# Shaping a nanobody against a 2'-5' RNA ligase family protein

One arginine on a target helix meets the starting nanobody's framework and all three of its binding loops, or CDRs. It lies in an arginine-rich patch of a 2'-5' RNA ligase family protein from an Acidobacteriota bacterium. All structures and binding effects here are computed, and would need experiments to confirm them.

Target sequence: MNGVGFSLWLVPAGQVRRRLAALIESLARRFGGPVFAPHVTVLAGVRETERDVAARAEQILGGSSPLPLRFTGLESADTYFRALHLRVETTDALLALHRAARDAFARRDDPPYVPHLSLVYGAPPPAAVVEELRPSTPDGFEARALDVYSTEGPVERWHRVRRLRLR

Starting nanobody: QVQLQESGGGLVQPGGSLRLSCAASGSPVRDYEMGWYRQDPGKGRELVALIDTDGETDYAGSVKGRFTISRDNAKNTVYLEMSSLKPEDTAVYYCNAERFGRSGTDRQFWGQGTQVTVSS

Backbone model:
Amino acid sequence: MNGVGFSLWLVPAGQVRRRLAALIESLARRFGGPVFAPHVTVLAGVRETERDVAARAEQILGGSSPLPLRFTGLESADTYFRALHLRVETTDALLALHRAARDAFARRDDPPYVPHLSLVYGAPPPAAVVEELRPSTPDGFEARALDVYSTEGPVERWHRVRRLRLR
Amino acid sequence: QVQLQESGGGLVQPGGSLRLSCAASGSPVRDYEMGWYRQDPGKGRELVALIDTDGETDYAGSVKGRFTISRDNAKNTVYLEMSSLKPEDTAVYYCNAERFGRSGTDRQFWGQGTQVTVSS
Repeated sequence: MNGVGFSLWLVPAGQVRRRLAALIESLARRFGGPVFAPHVTVLAGVRETERDVAARAEQILGGSSPLPLRFTGLESADTYFRALHLRVETTDALLALHRAARDAFARRDDPPYVPHLSLVYGAPPPAAVVEELRPSTPDGFEARALDVYSTEGPVERWHRVRRLRLR
Repeated sequence: QVQLQESGGGLVQPGGSLRLSCAASGSPVRDYEMGWYRQDPGKGRELVALIDTDGETDYAGSVKGRFTISRDNAKNTVYLEMSSLKPEDTAVYYCNAERFGRSGTDRQFWGQGTQVTVSS
């Protein structure tokens, strides 16, 4: 499955990032899916130049403070990029950031925002595996950076092109 | 590809201090998130400390306030300053480098480990 354009991602750091990254890698090994960096998408698939995306992302942040993100449940979906994911609480601060990104890239007609952190791309794992994982999922993380990722092409080619710190 | 070599392990009394070093070659440490892990026999590796490319640090709760991770980019070396050592800190300590901001596998690199023993 190929991605498109650039994406704006809130990313975990430190111990929680290592835990989530290890979980993603373990599930990919077990079920044959791709390995991707743990993230909460603010806006995906922006078809602008890297320079323009980075500049507008900096404006979108506008001196934002670190953003607490809380996980509210582990869910499966029949959707390639959300096959297994942690639902993220839609706080006013997170929604405001998402709306600012939609406005900056003329995406006002996008469907409603459902913030999440994916653990598996492709097909959902068996229900028994999901229940096995549920007690060990983390509570959330504080996002201290907004990353601009190239999400063009296959997942294994995805990479960060810019990091913008929340202050 | 980065290669990592730990040093500075040894035997120390409870309450003592020790400094571990992780010398890197092949790539600059400034491009990696660097970390220290430790491992008891028969158990998995436990994260101890991290330092990211921006110098932000994170610590396991059991070592917070007693251990300090730091990086010297000029010497291409990462340190773990350990103080107020306890017998439960006894373990093999491993240096880790992770290439941050890429998808896929083969993002982590490990040293061979150095033994720390806290005993009277």

Numbering is sequential along each chain, not by antibody convention. That central arginine, Arg18, and its neighbour Arg17 form salt bridges with binder Glu33 and Glu98. CDR2 reaches target Gln15 and Arg165, while CDR3 makes backbone hydrogen bonds with target Val35, Trp158 and Arg160. Each variant is compared with its parent, the best design so far.

## 1. S103F

Q: What does S103F do in CDR3?

A: Predicted binding is greatly reduced. Binder Ser103 rests against target Val155 and Glu156 and shares a backbone hydrogen bond with Trp158. With phenylalanine, no reliable complex emerges, perhaps because the ring is too bulky for this close approach.

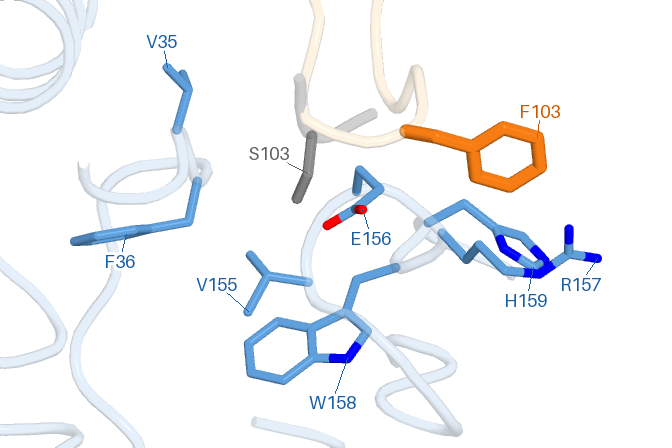
S103F near target Val155, Glu156 and Trp158, with the old side chain gray, the new one orange and target residues blue. Here and below, any dashes link polar atoms that lie close in one sampled model; the text counts only contacts that most of the models share.

## 2. D54E, E98D, R102G

Q: How do D54E in CDR2 and E98D and R102G in CDR3 fare together?

A: They are expected to hurt badly. In the parent, Asp54 pairs with target Arg165, Glu98 pairs with target Arg17 and Arg18, and Arg102 only grazes the surface. The variant cannot be placed with confidence. A shorter acid at 98 may fall short of its partners, but no substitution is isolated.

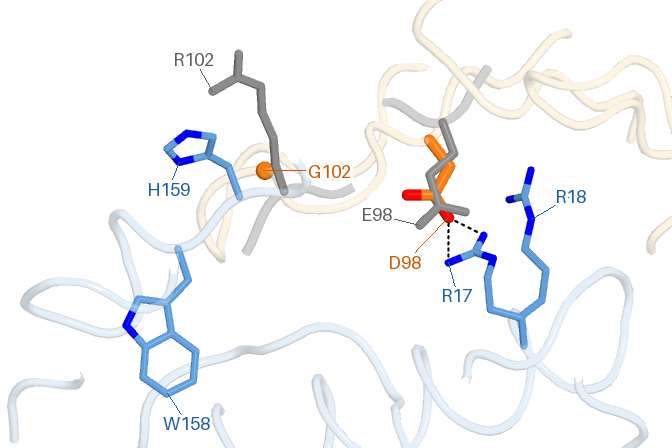
E98D and R102G with target Arg17, Arg18, Trp158 and His159.

## 3. D54W

Q: What follows when D54W replaces a CDR2 acid with an aromatic?

A: Predicted binding is improved, and this becomes the parent. The salt bridge to target Arg165 gives way to Trp54 lying against target Ala145, Arg163, Leu164 and Arg165. The broad ring probably suits the hydrocarbon portions of these strand residues. Binder Phe100 also gains a backbone hydrogen bond to target Arg160.

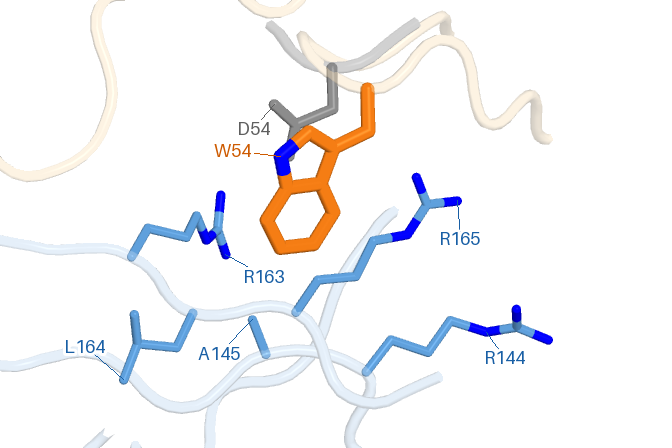
D54W beside target Ala145, Arg163, Leu164 and Arg165.

## 4. S103G

Q: What happens when S103G removes a CDR3 side chain?

A: The modelled interaction gets much weaker. Position 103 trades packing against target Glu156 for a backbone bond with Trp158, and binder Asp106 gains a salt bridge to target Arg17. However, binder Asp58 leaves target Gly14, and binder Phe100 loses its bond to target Arg160. These mixed changes do not clearly explain the drop.

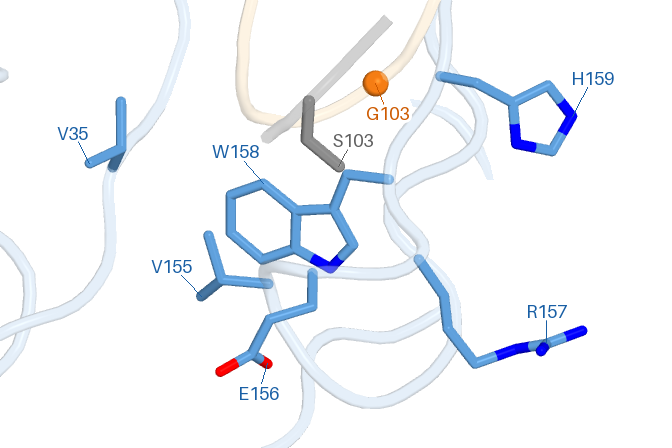
S103G near target Val155, Glu156 and Trp158.

## 5. D58E, Y59S, S103H

Q: What comes of combining D58E and Y59S in CDR2 with S103H?

A: Predicted binding is sharply reduced. His103 touches target Glu156 as serine did. Glu58 still bonds to the backbone of target Gln15, but loses the bond to its side chain and the contact with Gly14. Position 59 also lets go of Gln15. A looser hold there is a plausible cause.

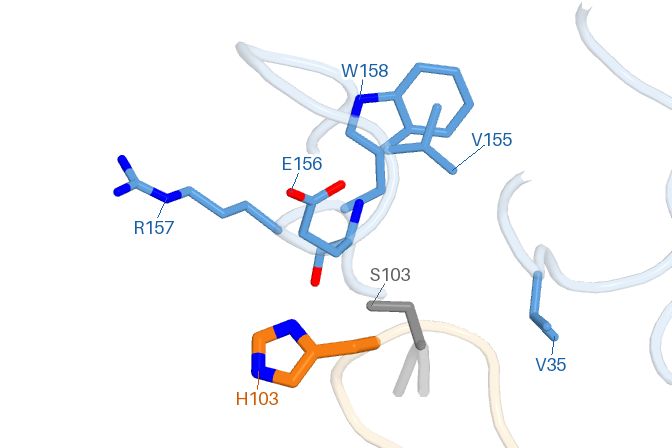
S103H near target Val35, Glu156 and Trp158.

## 6. D106Y

Q: How does the design respond to D106Y in CDR3?

A: This substitution is expected to hurt considerably. Binder Asp106 has no lasting target contact, yet tyrosine leaves the nanobody without a dependable bound position. The contacts offer no explanation.

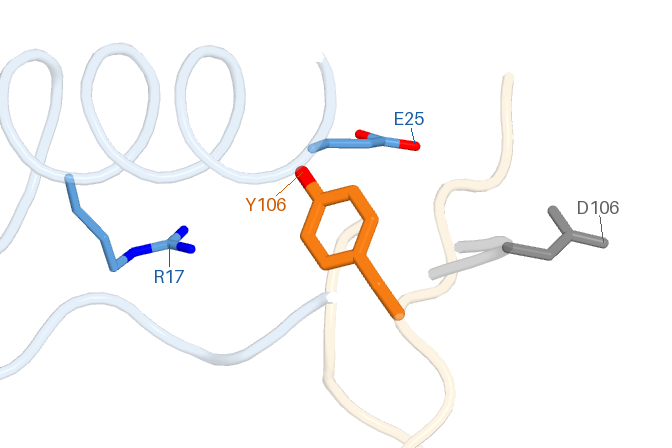
D106Y laid onto the earlier design's pose, near target Arg17 and Glu25.

## 7. Y32D

Q: What is the effect of Y32D in CDR1?

A: The modelled interaction gets far weaker. Neither side chain steadily touches the target, so the effect is probably indirect. Binder Glu33 gains a hydrogen bond to target Gly14, but binder Asp58 loses contact there, and the backbones of binder Phe100 and Gly101 release target Arg160.

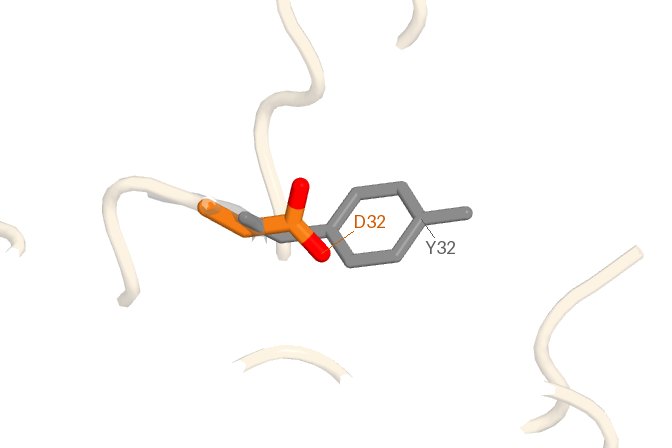
Y32D, with no target residue close enough to be drawn.

## 8. D58F, F100D, G101E

Q: What do D58F in CDR2 and F100D and G101E in CDR3 do together?

A: Predicted binding is greatly reduced, and no convincing complex forms. In the parent, Asp58 hydrogen-bonds to target Gln15, which a phenylalanine side chain cannot do. Binder Phe100 leans on target Arg163 and, like Gly101, bonds to target Arg160 through its backbone. Disturbing either region could be responsible.

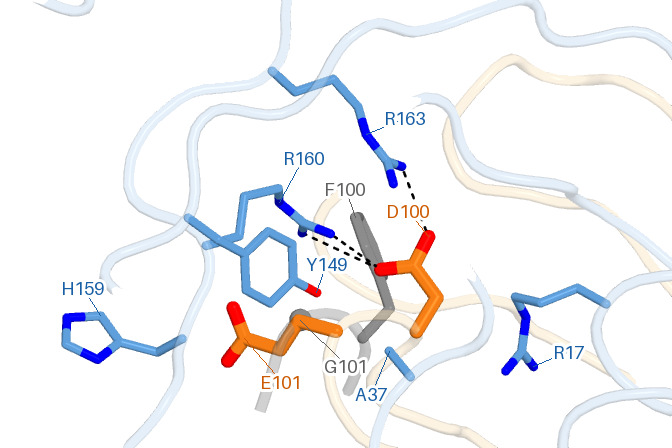
F100D and G101E near target Tyr149, Arg160 and Arg163.

## 9. Y32D, F100E, D106Y

Q: What results from joining Y32D and D106Y with F100E?

A: The modelled interaction gets much stronger, and all three are carried forward. Glu100 exchanges phenylalanine's contacts for a salt bridge with target Arg160. Tyr106 hydrogen-bonds to target Arg17 and lies against it and Ala21, while Asp32 has no steady partner. Binder Gly101 loses its backbone bond, but binder Arg102 and Ser103 gain hydrogen bonds.

Y32D and D106Y each reduce predicted binding alone, so context matters. Glu100 may settle CDR3 into a shape that accommodates them, although it is never tested by itself.

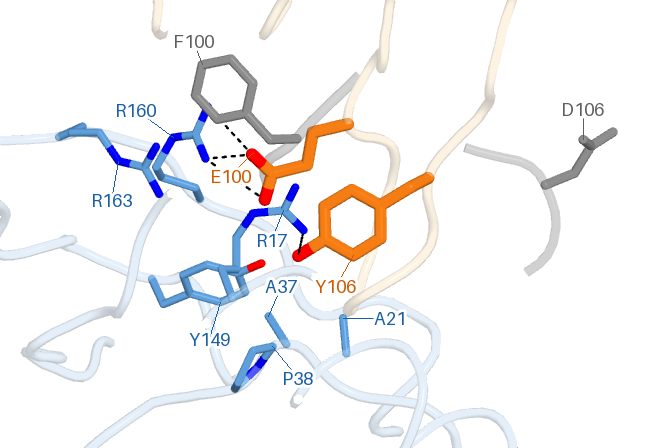
F100E and D106Y with target Arg17, Ala21, Arg160 and Arg163.

## 10. L50S, W54L, R102K

Q: How do L50S and W54L in CDR2 fare with R102K?

A: The set is expected to hurt substantially. Leu50 covers target Gly14, Gln15 and Arg18, whereas serine only brushes Arg18. Leu54 reaches target Arg144 but gives up Arg163 and Leu164, and Lys102 loses arginine's hydrogen bonds. Framework Tyr37 and Leu47 also lose contacts, suggesting that the smaller CDR2 side chains seat the nanobody less well.

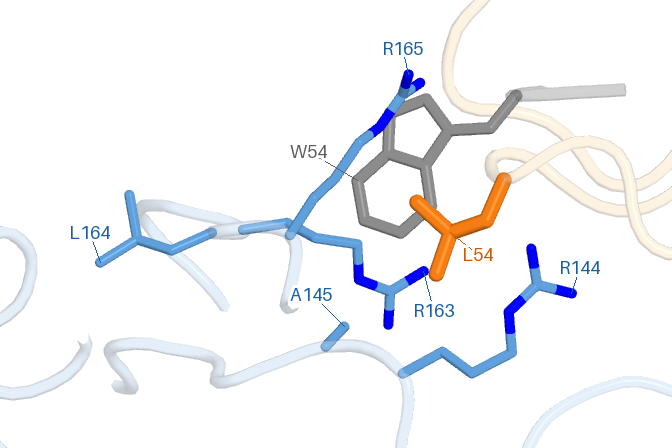
W54L beside target Arg144, Ala145, Arg163 and Arg165.

## 11. W54Y

Q: What happens when W54Y exchanges one aromatic for another?

A: Predicted binding is strongly reduced. Tyr54 keeps target Ala145 and Arg165 but touches Ala13 and Arg144 instead of Arg163 and Leu164. Binder Glu56 loses its salt bridge to target Arg165, and binder Asp58 loses part of its hold. Tryptophan's larger ring seems to position CDR2 better.

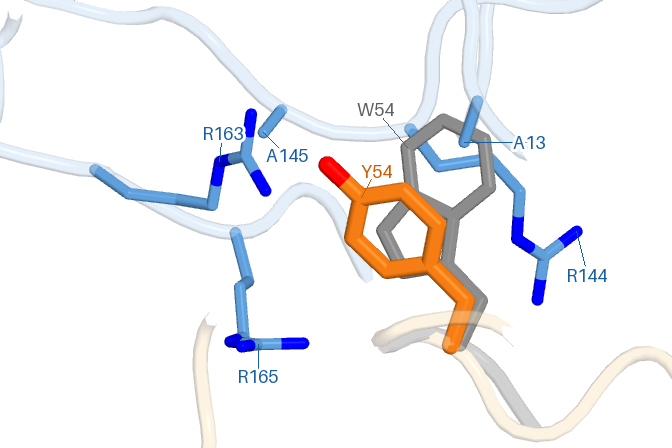
W54Y near target Ala13, Arg144, Ala145 and Arg165, with the old binder laid onto the new pose.

## 12. D58T, S103W, Y106Q

Q: What is the combined effect of D58T, S103W and Y106Q?

A: The modelled interaction gets far weaker, with no trustworthy bound arrangement. The parent's Asp58 hydrogen-bonds to target Gln15, its Ser103 to the backbone of target Val35, Val155 and Trp158, and its Tyr106 to target Arg17. Crowding at 103 would echo S103F, but any of the three could contribute.

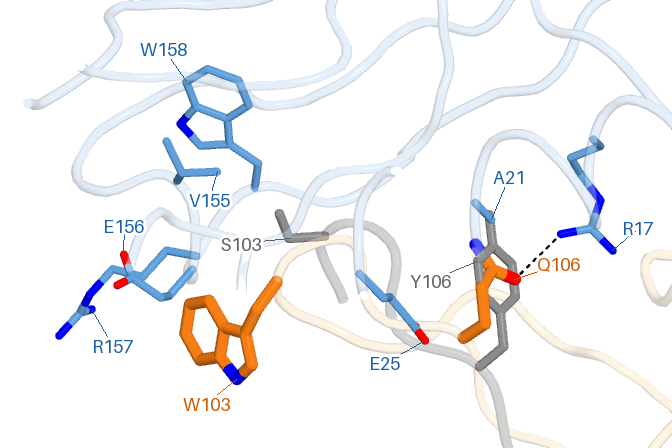
S103W and Y106Q with target Arg17, Ala21, Glu156 and Trp158.

## 13. E33D, Y59L, Y106K

Q: What do E33D, Y59L and Y106K, one in each CDR, bring about?

A: Predicted binding is much reduced, and the nanobody shifts. The shorter Asp33 loses the salt bridges to target Arg17 and Arg18, and Leu59 loses the backbone bond to target Gln15. Where tyrosine packed, Lys106 puts a positive charge near target Arg17, probably repelling it. New CDR1 contacts with target Arg163 and Arg165 apparently cannot compensate.

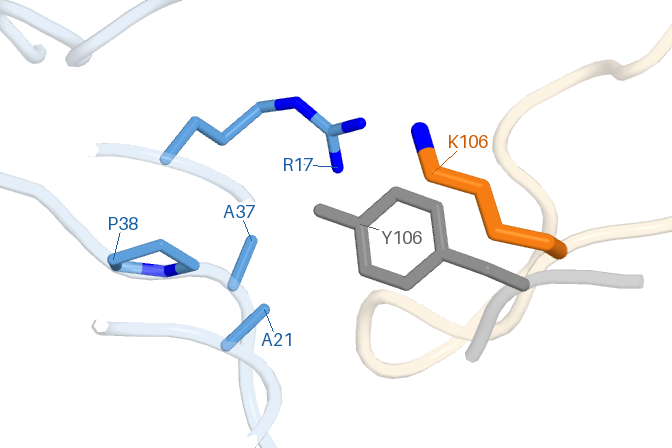
Y106K near target Arg17, Ala21, Ala37 and Pro38.

## 14. R102K

Q: What does R102K do by itself?

A: Predicted binding is essentially unchanged, and the parent stays. Binder Arg102 hydrogen-bonds to target His159 and the Arg157 backbone, whereas lysine merely skims that stretch. Those bonds seem dispensable, which points to the CDR2 substitutions as the likelier problem in variant 10.

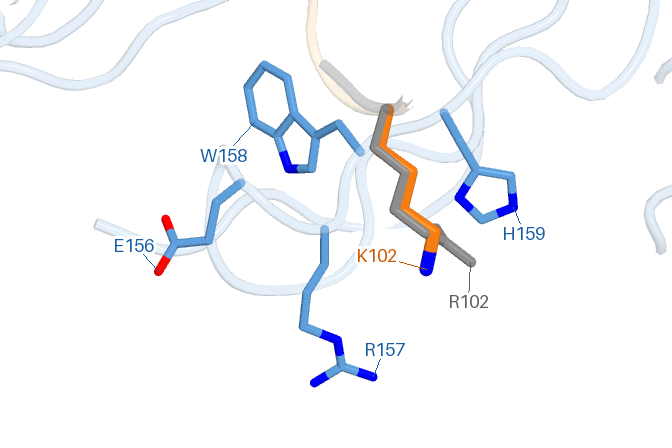
R102K beside target Glu156, Arg157, Trp158 and His159.

## 15. D31I, E56D, S103G

Q: How does the design fare with D31I in CDR1, E56D in CDR2 and S103G?

A: Together they are expected to help, and all are kept. Position 31 still has no steady contact, and Asp56 preserves the salt bridge to target Arg165. Gly103 retains only the backbone bond with target Trp158.

The benefit may lie in new salt bridges from binder Asp32 to target Arg160 and from binder Glu100 to target Arg163, although Glu100 also nears the like-charged target Asp147. S103G alone is unfavorable in an earlier parent, and no single substitution can be credited here.

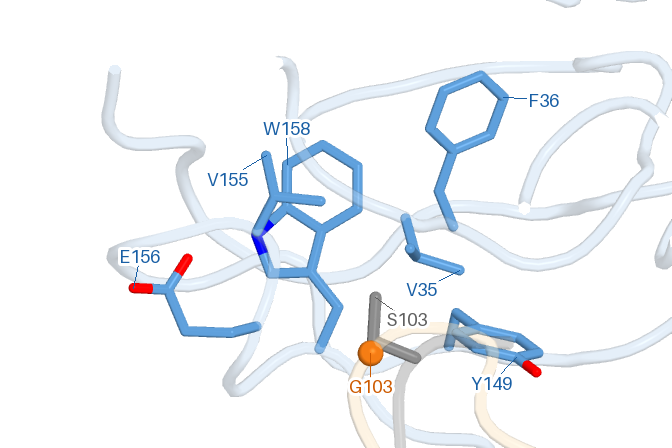
S103G near target Val35, Val155, Glu156 and Trp158.

## What this target wants

Variant 15 is the best design overall, with predicted binding greatly improved over the start. It carries D31I, Y32D, D54W, E56D, F100E, S103G and D106Y.

Final sequence: QVQLQESGGGLVQPGGSLRLSCAASGSPVRIDEMGWYRQDPGKGRELVALIDTWGDTDYAGSVKGRFTISRDNAKNTVYLEMSSLKPEDTAVYYCNAEREGRGGTYRQFWGQGTQVTVSS

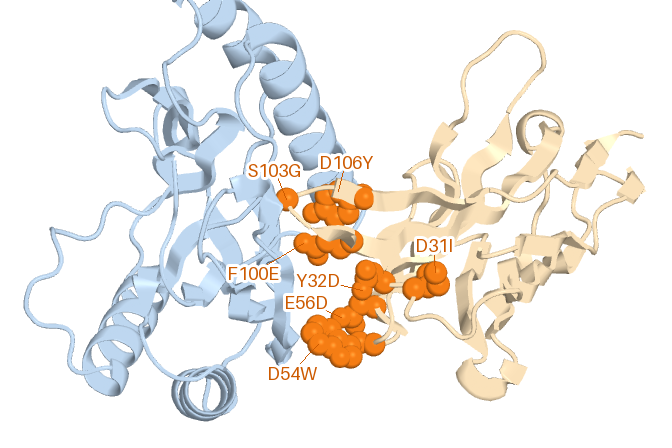
The whole final complex, with the target pale blue, the binder pale orange and side chains that differ from the start as orange spheres.

The predictions favor well-placed binder acids facing the target's arginines: Glu33 and Glu98 at Arg17 and Arg18, Asp32 and Glu100 at Arg160, and an acid at 56 for Arg165. They also favor packing from binder Trp54 on the strands and Leu50 beside target Arg18, with binder Asp58 and the Tyr59 backbone holding target Gln15. Binder Tyr106 suits the helix at target Arg17 and Ala21, but it and Asp32 succeed only in combination with Glu100.

Binder position 103 does best when small, as serine or, in the final context, glycine, while 102 accepts arginine or lysine. The predictions argue against bulk at 103 and tyrosine in place of Trp54. Less certainly, since the evidence comes from combined substitutions, they discourage shortening Glu33 or Glu98, shrinking Leu50, replacing Asp58 and setting a positive charge beside target Arg17.